# An antibody Fv against a CdiA nuclease domain

The target is a protein from Adlercreutzia that contains a CdiA C-terminal tRNA nuclease domain. The binding site is mostly loops, rich in arginine and lysine, beside a helix carrying both acidic and basic side chains.

Target sequence: MKSKGVIIIEPGVDVWPHEERTAEALAASGMTVRFLRRQEGDHIRTPDVVVDGERWEMKSPQSSDMDKVRKTLRSALGQSRNIIFDSRRIKGVPDFKIERELRKQAEAIRQIRRLVFVNKKREVIDIK

Starting Fv: VH: QVQLQQSGPGLVKPSGTLSLTCAVSGASIISDDYWSWVRQSPGRGLEWIGGISGSGRTHYSPSLKSRVTMSVDQPKNQFSLHLTSVTAADTAVYYCARVESDYLYWGQGTLVTVSS VL: DIQLTQSPSSLSVSVGDRVTITCRASQAIDDDLAWYQQKPGKAPKLLLYAASNLESGVPSRFSGSGSGTDFTLTISSLQPEDFATYYCQHSSDRGFFGGGTKVEIK

This is the structural model for those sequences.
Amino acid sequence: MKSKGVIIIEPGVDVWPHEERTAEALAASGMTVRFLRRQEGDHIRTPDVVVDGERWEMKSPQSSDMDKVRKTLRSALGQSRNIIFDSRRIKGVPDFKIERELRKQAEAIRQIRRLVFVNKKREVIDIK
Amino acid sequence: QVQLQQSGPGLVKPSGTLSLTCAVSGASIISDDYWSWVRQSPGRGLEWIGGISGSGRTHYSPSLKSRVTMSVDQPKNQFSLHLTSVTAADTAVYYCARVESDYLYWGQGTLVTVSS
Amino acid sequence: DIQLTQSPSSLSVSVGDRVTITCRASQAIDDDLAWYQQKPGKAPKLLLYAASNLESGVPSRFSGSGSGTDFTLTISSLQPEDFATYYCQHSSDRGFFGGGTKVEIK
Repeated sequence: MKSKGVIIIEPGVDVWPHEERTAEALAASGMTVRFLRRQEGDHIRTPDVVVDGERWEMKSPQSSDMDKVRKTLRSALGQSRNIIFDSRRIKGVPDFKIERELRKQAEAIRQIRRLVFVNKKREVIDIK
Repeated sequence: QVQLQQSGPGLVKPSGTLSLTCAVSGASIISDDYWSWVRQSPGRGLEWIGGISGSGRTHYSPSLKSRVTMSVDQPKNQFSLHLTSVTAADTAVYYCARVESDYLYWGQGTLVTVSS
Repeated sequence: DIQLTQSPSSLSVSVGDRVTITCRASQAIDDDLAWYQQKPGKAPKLLLYAASNLESGVPSRFSGSGSGTDFTLTISSLQPEDFATYYCQHSSDRGFFGGGTKVEIK
């Protein structure tokens, strides 16, 4: 059995269940995922996420439109060049189409430094 | 093809414990799905109570957290709700639901009346 | 917590009418918005997801639009089976719901 990573939630941090599920997949793959308190006053309180000592932005969109993959990645860049994309909440689109779109966008958007895909089978795939 | 069948008493005494069970058919409860309870009353509309993963990780509504517990029975393919210290304000139709991609697929509902 | 405000709370309409229901979120929620239909004595049923996508088996007279804070459900030509209560939901594991819109026969 491979050694699992851990999930660490700073006291008082409100982590949404879907964020926790993404973190569970990352931890199962051996990563340490840390949720840190973010500045109050944000529209939706989203904690800062640190994975293995680096800051990451986690995204788990629900839209079935592939154009939203690009929009989601560009929105994430406002927070970090290291992006985790989870397909769990994308209804009716198979992972191979989502992975193909992610690889296309990672090539097109040079500003993305790292891109990790967590698929519906909870596999962790390095895209960039 | 996934079906949810609720069971449990429809009448509970004040200060007692409301206990409901949801049986799942057509899917395994230990899948990557999430399972939820929602209640509905004329005064408060639809109110999320909480949810539980197939592995037993729970999240509860802050307003109910001190009184609610949920559990999974993997061998029976069921999940359950317990709400303690009930009052008349807890009278509602209680729904279990499968949460798929964060959307709800609802059971048939159980009216639970809190009355002496 | 995210609050969803639906309007109107009720509508009195006729078969064939165009029906528009709105849902406003207290914070931006992107397109993480679902619509449910509930007929009397029945559980709610998923109608639209991700603001604008129709669930399987939902007639094309239903449509949804919006992102951010303002969302709309439209029934282009109301049918007798469409008299129901409609709920919006911020589609998350926490299940934040609107107050509902009851669509009644005139």

Binder residues are marked HC or LC for the heavy or light chain and numbered sequentially along each; unmarked residues belong to the target. All structures and binding effects here are computed, and only experiments could confirm them.

## HC CDR3 and CDR2 at the basic loop and the helix

The first candidate is HC S101N, in CDR3. The serine rests against R89, hydrogen-bonds to the backbone of R88, and bonds through its own backbone to Q62. Predicted binding after the mutation is on par with that of the starting design, which remains the running best. Asparagine keeps these interactions and also reaches K91, so it seems to do much the same job.

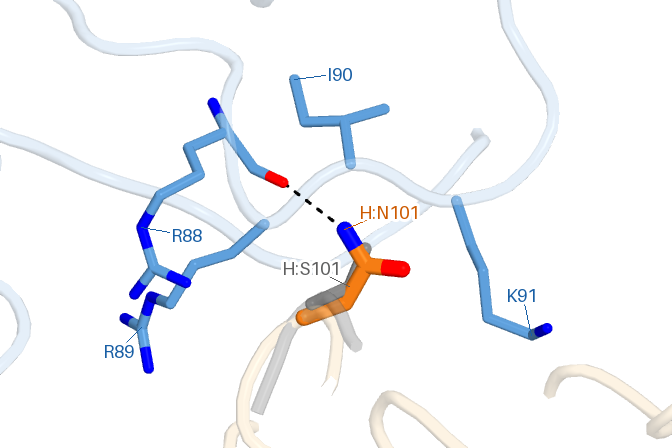
HC S101N, with the old side chain in gray, the new one in orange, and target residues R88, R89, I90 and K91 in blue. The close-ups each come from a single predicted structure, whose polar contacts are dashed; the text follows the consensus of the predictions, so the two can differ.

HC S101D puts a negative charge in place of that same serine beside R88 and R89. The computed effect on binding is strongly unfavorable. An acid looks reasonable next to a basic loop, but the complex cannot be modelled with confidence, so there are no contacts to explain the loss.

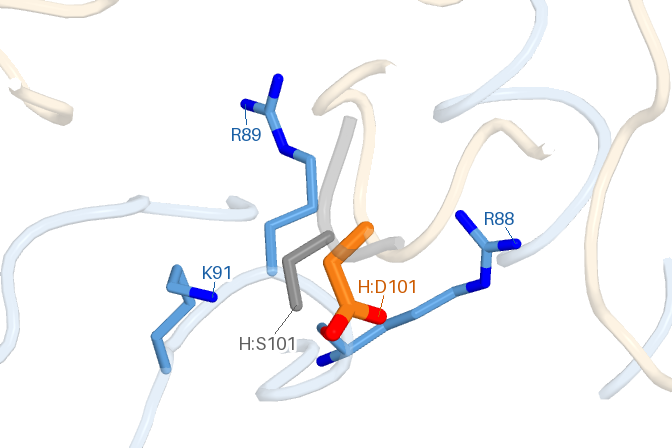
HC S101D with target residues R88, R89 and K91.

HC S53R changes a CDR2 serine that has no stable contact with the target. The prediction is a gain in binding, and this becomes the running best. The arginine forms a salt bridge with E24 and lies against R21, while the backbone of HC D33 gains a hydrogen bond to R21 and HC Y34 loses its contact there. Reaching E24 probably outweighs the cost of bringing two arginines together.

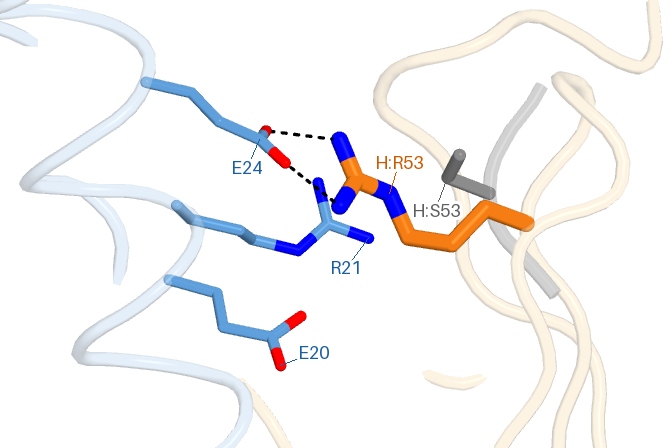
HC S53R with target residues E20, R21 and E24.

On that background, HC S101L replaces the serine that bonds to Q62 and R88 with a branched hydrocarbon. Modelled binding is far worse than that of the running best. Leucine packs against R89 and K91, but both hydrogen bonds go, and R88 trades its salt bridge with HC D102 for one with HC D32. The added packing apparently cannot pay for disturbing this polar network.

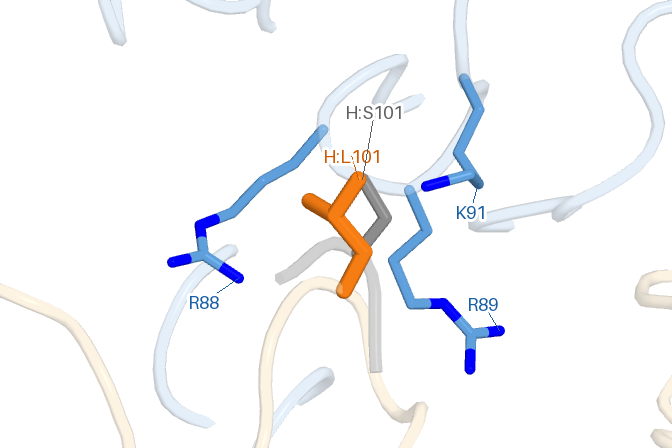
HC S101L with target residues R88, R89 and K91.

## The CDR3 loops around W16, P17 and R89

LC D93S removes a charge from CDR3. This aspartate touches P17 and pairs with R21 in the starting complex, but has no lasting partner in the running best. The predicted effect is favorable, and the mutation is carried forward with HC S53R. Serine settles against P17, and LC Y49 gains packing with S64. A small neutral residue plausibly suits the proline surface better than an unpaired carboxylate, which is costly to strip of water.

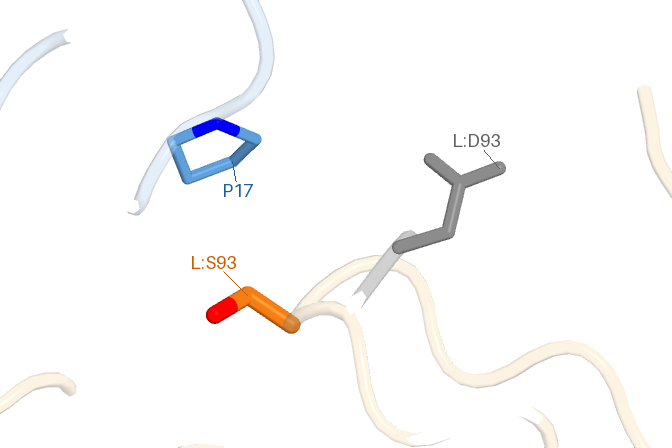
LC D93S beside target residue P17, with the old binder superimposed on the new pose.

HC D102S alters the CDR3 aspartate that forms salt bridges with R88 and R89 and lies against the latter. The computed result is a loss relative to the running best. Serine offers only a hydrogen bond to R89, and neighboring HC S101 loses its backbone bond to Q62. A few contacts appear along the helix, but they do not seem to make up for the missing charge.

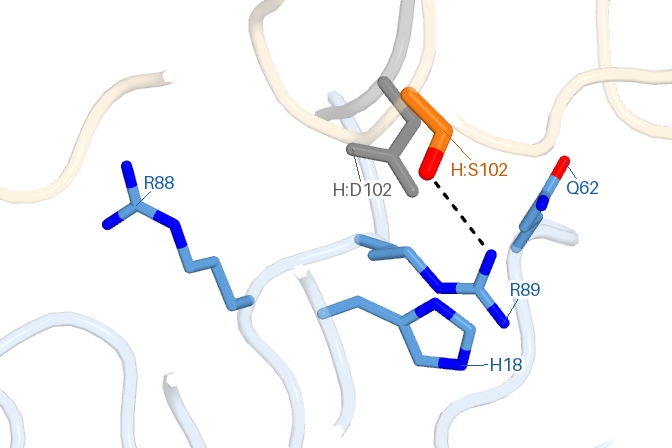
HC D102S with target residues H18, Q62, R88 and R89.

LC S91N enlarges a CDR3 serine that hydrogen-bonds to Q62 through its side chain, and to Q62 and R89 through its backbone. Binding is predicted to be worse than that of the running best. Asparagine rests against W16 and makes none of those bonds, suggesting that the short serine has the geometry this spot needs.

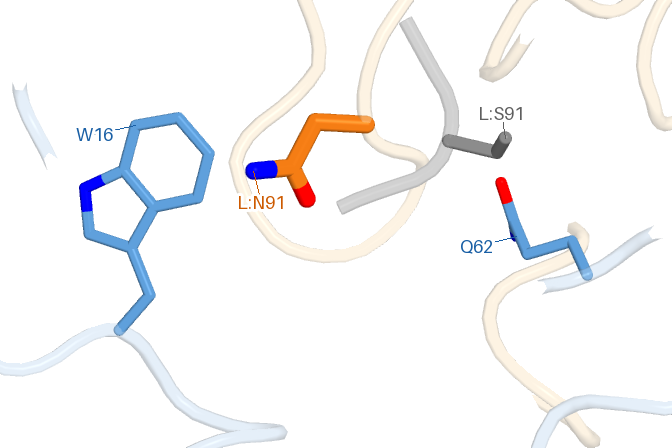
LC S91N with target residues W16 and Q62.

In the same loop, LC F96W enlarges an aromatic side chain that sits against W16. The modelled effect is essentially nil, and phenylalanine stays. The tryptophan only grazes W16, so its larger ring seems to add no useful packing.

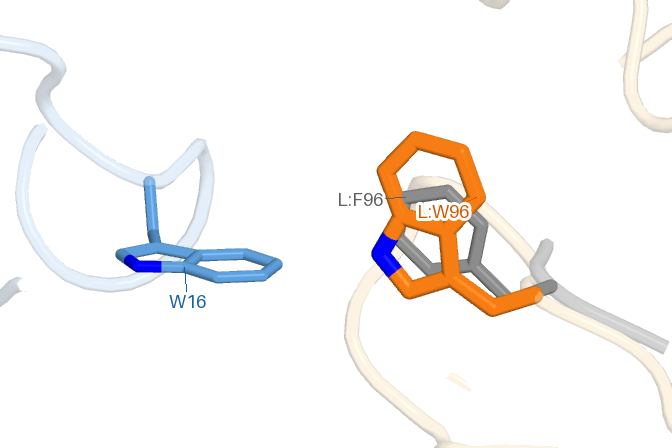
LC F96W with target residue W16.

## The charge pairs of HC CDR2 and LC CDR1

HC R57H replaces the CDR2 arginine that forms a salt bridge with E20. The prediction is parity with the running best, which keeps its arginine. Histidine hydrogen-bonds to E20, and HC H59 gains packing against the same glutamate. This acid can apparently be served about equally well by either arrangement.

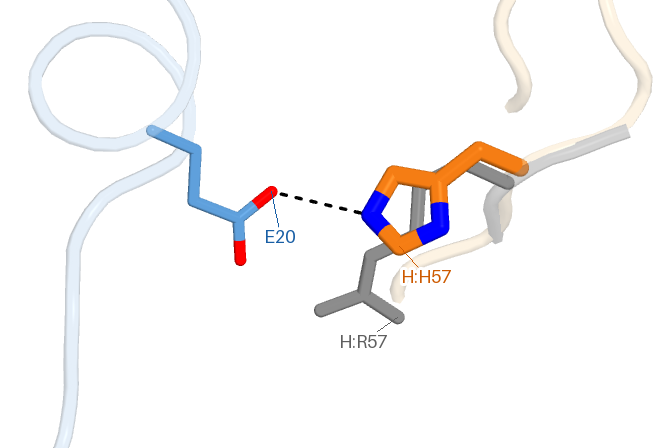
HC R57H with target residue E20.

LC D32G removes the side chain of a CDR1 aspartate that leans on Q62 and pairs with R89. Computed binding is far worse than that of the running best. Glycine scarcely reaches Q62 and cannot form the salt bridge. HC Y103 also loses Q62, and LC D31 loses its bridge to K68. The missing charge is a likely cause, perhaps compounded by a more flexible loop.

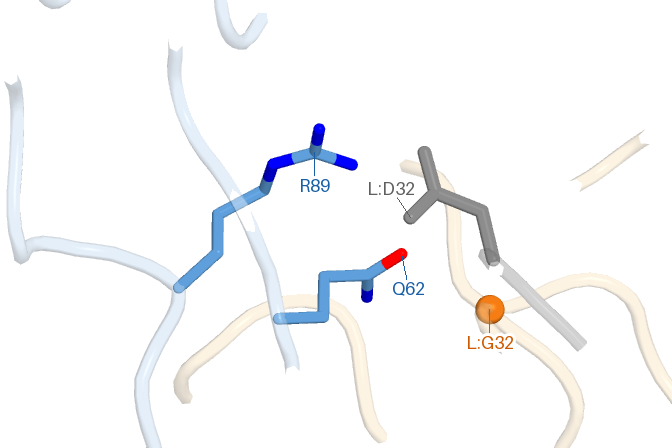
LC D32G with target residues Q62 and R89.

## The CDR3 loops across the site, from K91 to D14

HC S101Y places an aromatic ring where serine contacts Q62, R88 and R89. The predicted effect is favorable, and the mutation joins HC S53R + LC D93S in the running best. Tyrosine gives up the R88 hydrogen bond but keeps the backbone bond to Q62 and lies across R89, I90 and K91. Broader packing with that bond intact may be what distinguishes it: asparagine keeps the bond but covers less of the loop, while leucine loses it.

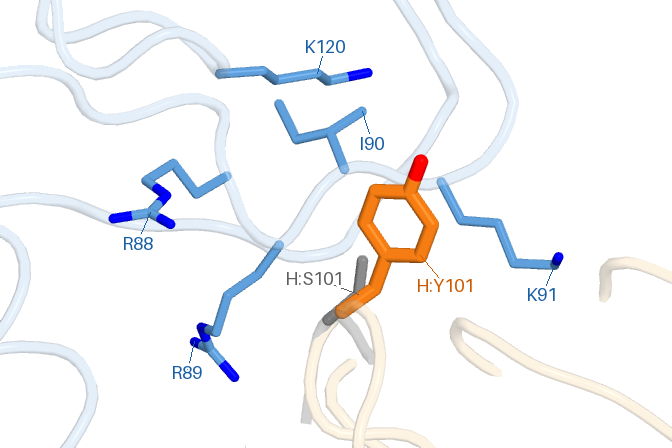
HC S101Y with target residues R88, R89, I90, K91 and K120.

HC D102N turns the adjacent aspartate, which now packs and pairs with R89 alone, into its amide. The computed result is a large loss relative to the running best. Asparagine still rests on R89, but the salt bridge is gone and no other contact changes. With the shape nearly conserved, this points to charge, as the serine variant does.

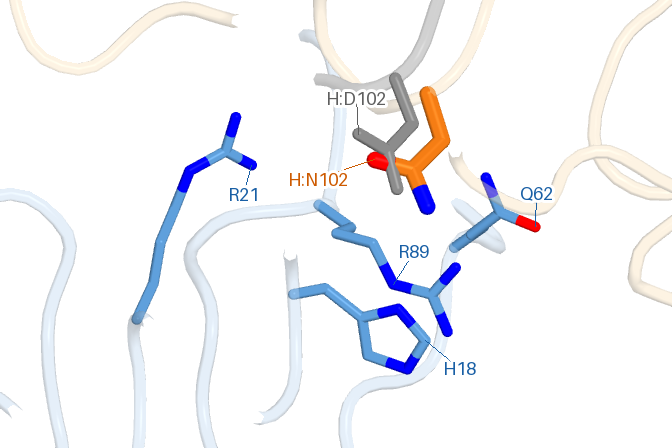
HC D102N with target residues H18, R21, Q62 and R89.

LC R94E reverses the charge of a CDR3 residue that pairs with D14 and lies against W16. Expected binding is on par with that of the running best, so the arginine stays. Glutamate finds a different partner in R45 and packs against P17, apparently exchanging one set of contacts for another of similar worth.

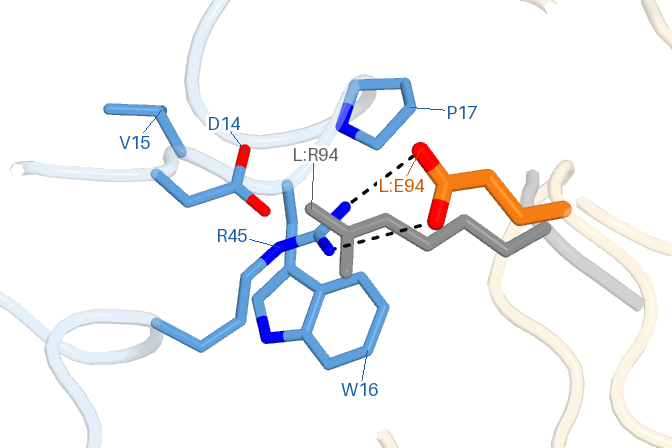
LC R94E with target residues D14, V15, W16, P17 and R45.

HC Y103D substitutes an acid for the CDR3 ring that rests against Q62 and K91. The modelled effect is unfavorable, and the tyrosine is retained. Aspartate hydrogen-bonds to Q62 but forms no bridge to K91, while LC D32 loses its packing with Q62 and LC S91 its backbone bond there. The ring probably helps organize the contacts around that glutamine.

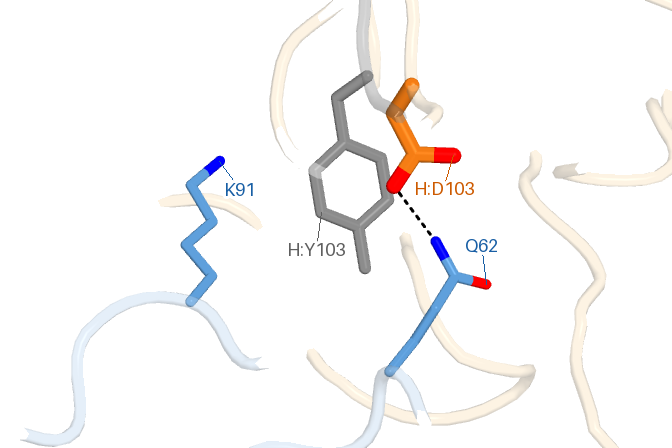
HC Y103D with target residues Q62 and K91.

## The interface as a whole

The best design overall is HC S53R + HC S101Y + LC D93S. It is predicted to bind far better than the starting Fv, and its interface is modelled with confidence.

Final Fv: VH: QVQLQQSGPGLVKPSGTLSLTCAVSGASIISDDYWSWVRQSPGRGLEWIGGIRGSGRTHYSPSLKSRVTMSVDQPKNQFSLHLTSVTAADTAVYYCARVEYDYLYWGQGTLVTVSS VL: DIQLTQSPSSLSVSVGDRVTITCRASQAIDDDLAWYQQKPGKAPKLLLYAASNLESGVPSRFSGSGSGTDFTLTISSLQPEDFATYYCQHSSSRGFFGGGTKVEIK

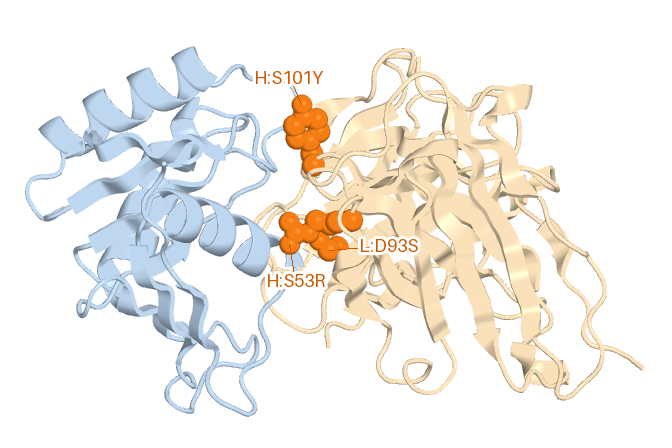
The final complex, with the target in pale blue, the binder in pale orange, and the side chains from HC S53R + HC S101Y + LC D93S as orange spheres.

The predictions favor a binder built around R89 and Q62, with aspartates at HC 102 and LC 32 to pair with the arginine and a small serine at LC 91 to hydrogen-bond to both. Around this polar center they favor tyrosines at HC 101 and HC 103 to pack against the basic loop, a long positive side chain at HC 53 to reach E24, and a small neutral one at LC 93 beside P17. HC 57, LC 94 and LC 96 each tolerate the one alternative tried, without a predicted gain.

The changes to avoid are neutralizing either acidic partner of R89, disrupting the hydrogen bonds to Q62, and adding acids at HC 101 or HC 103 merely because the nearby surface is basic.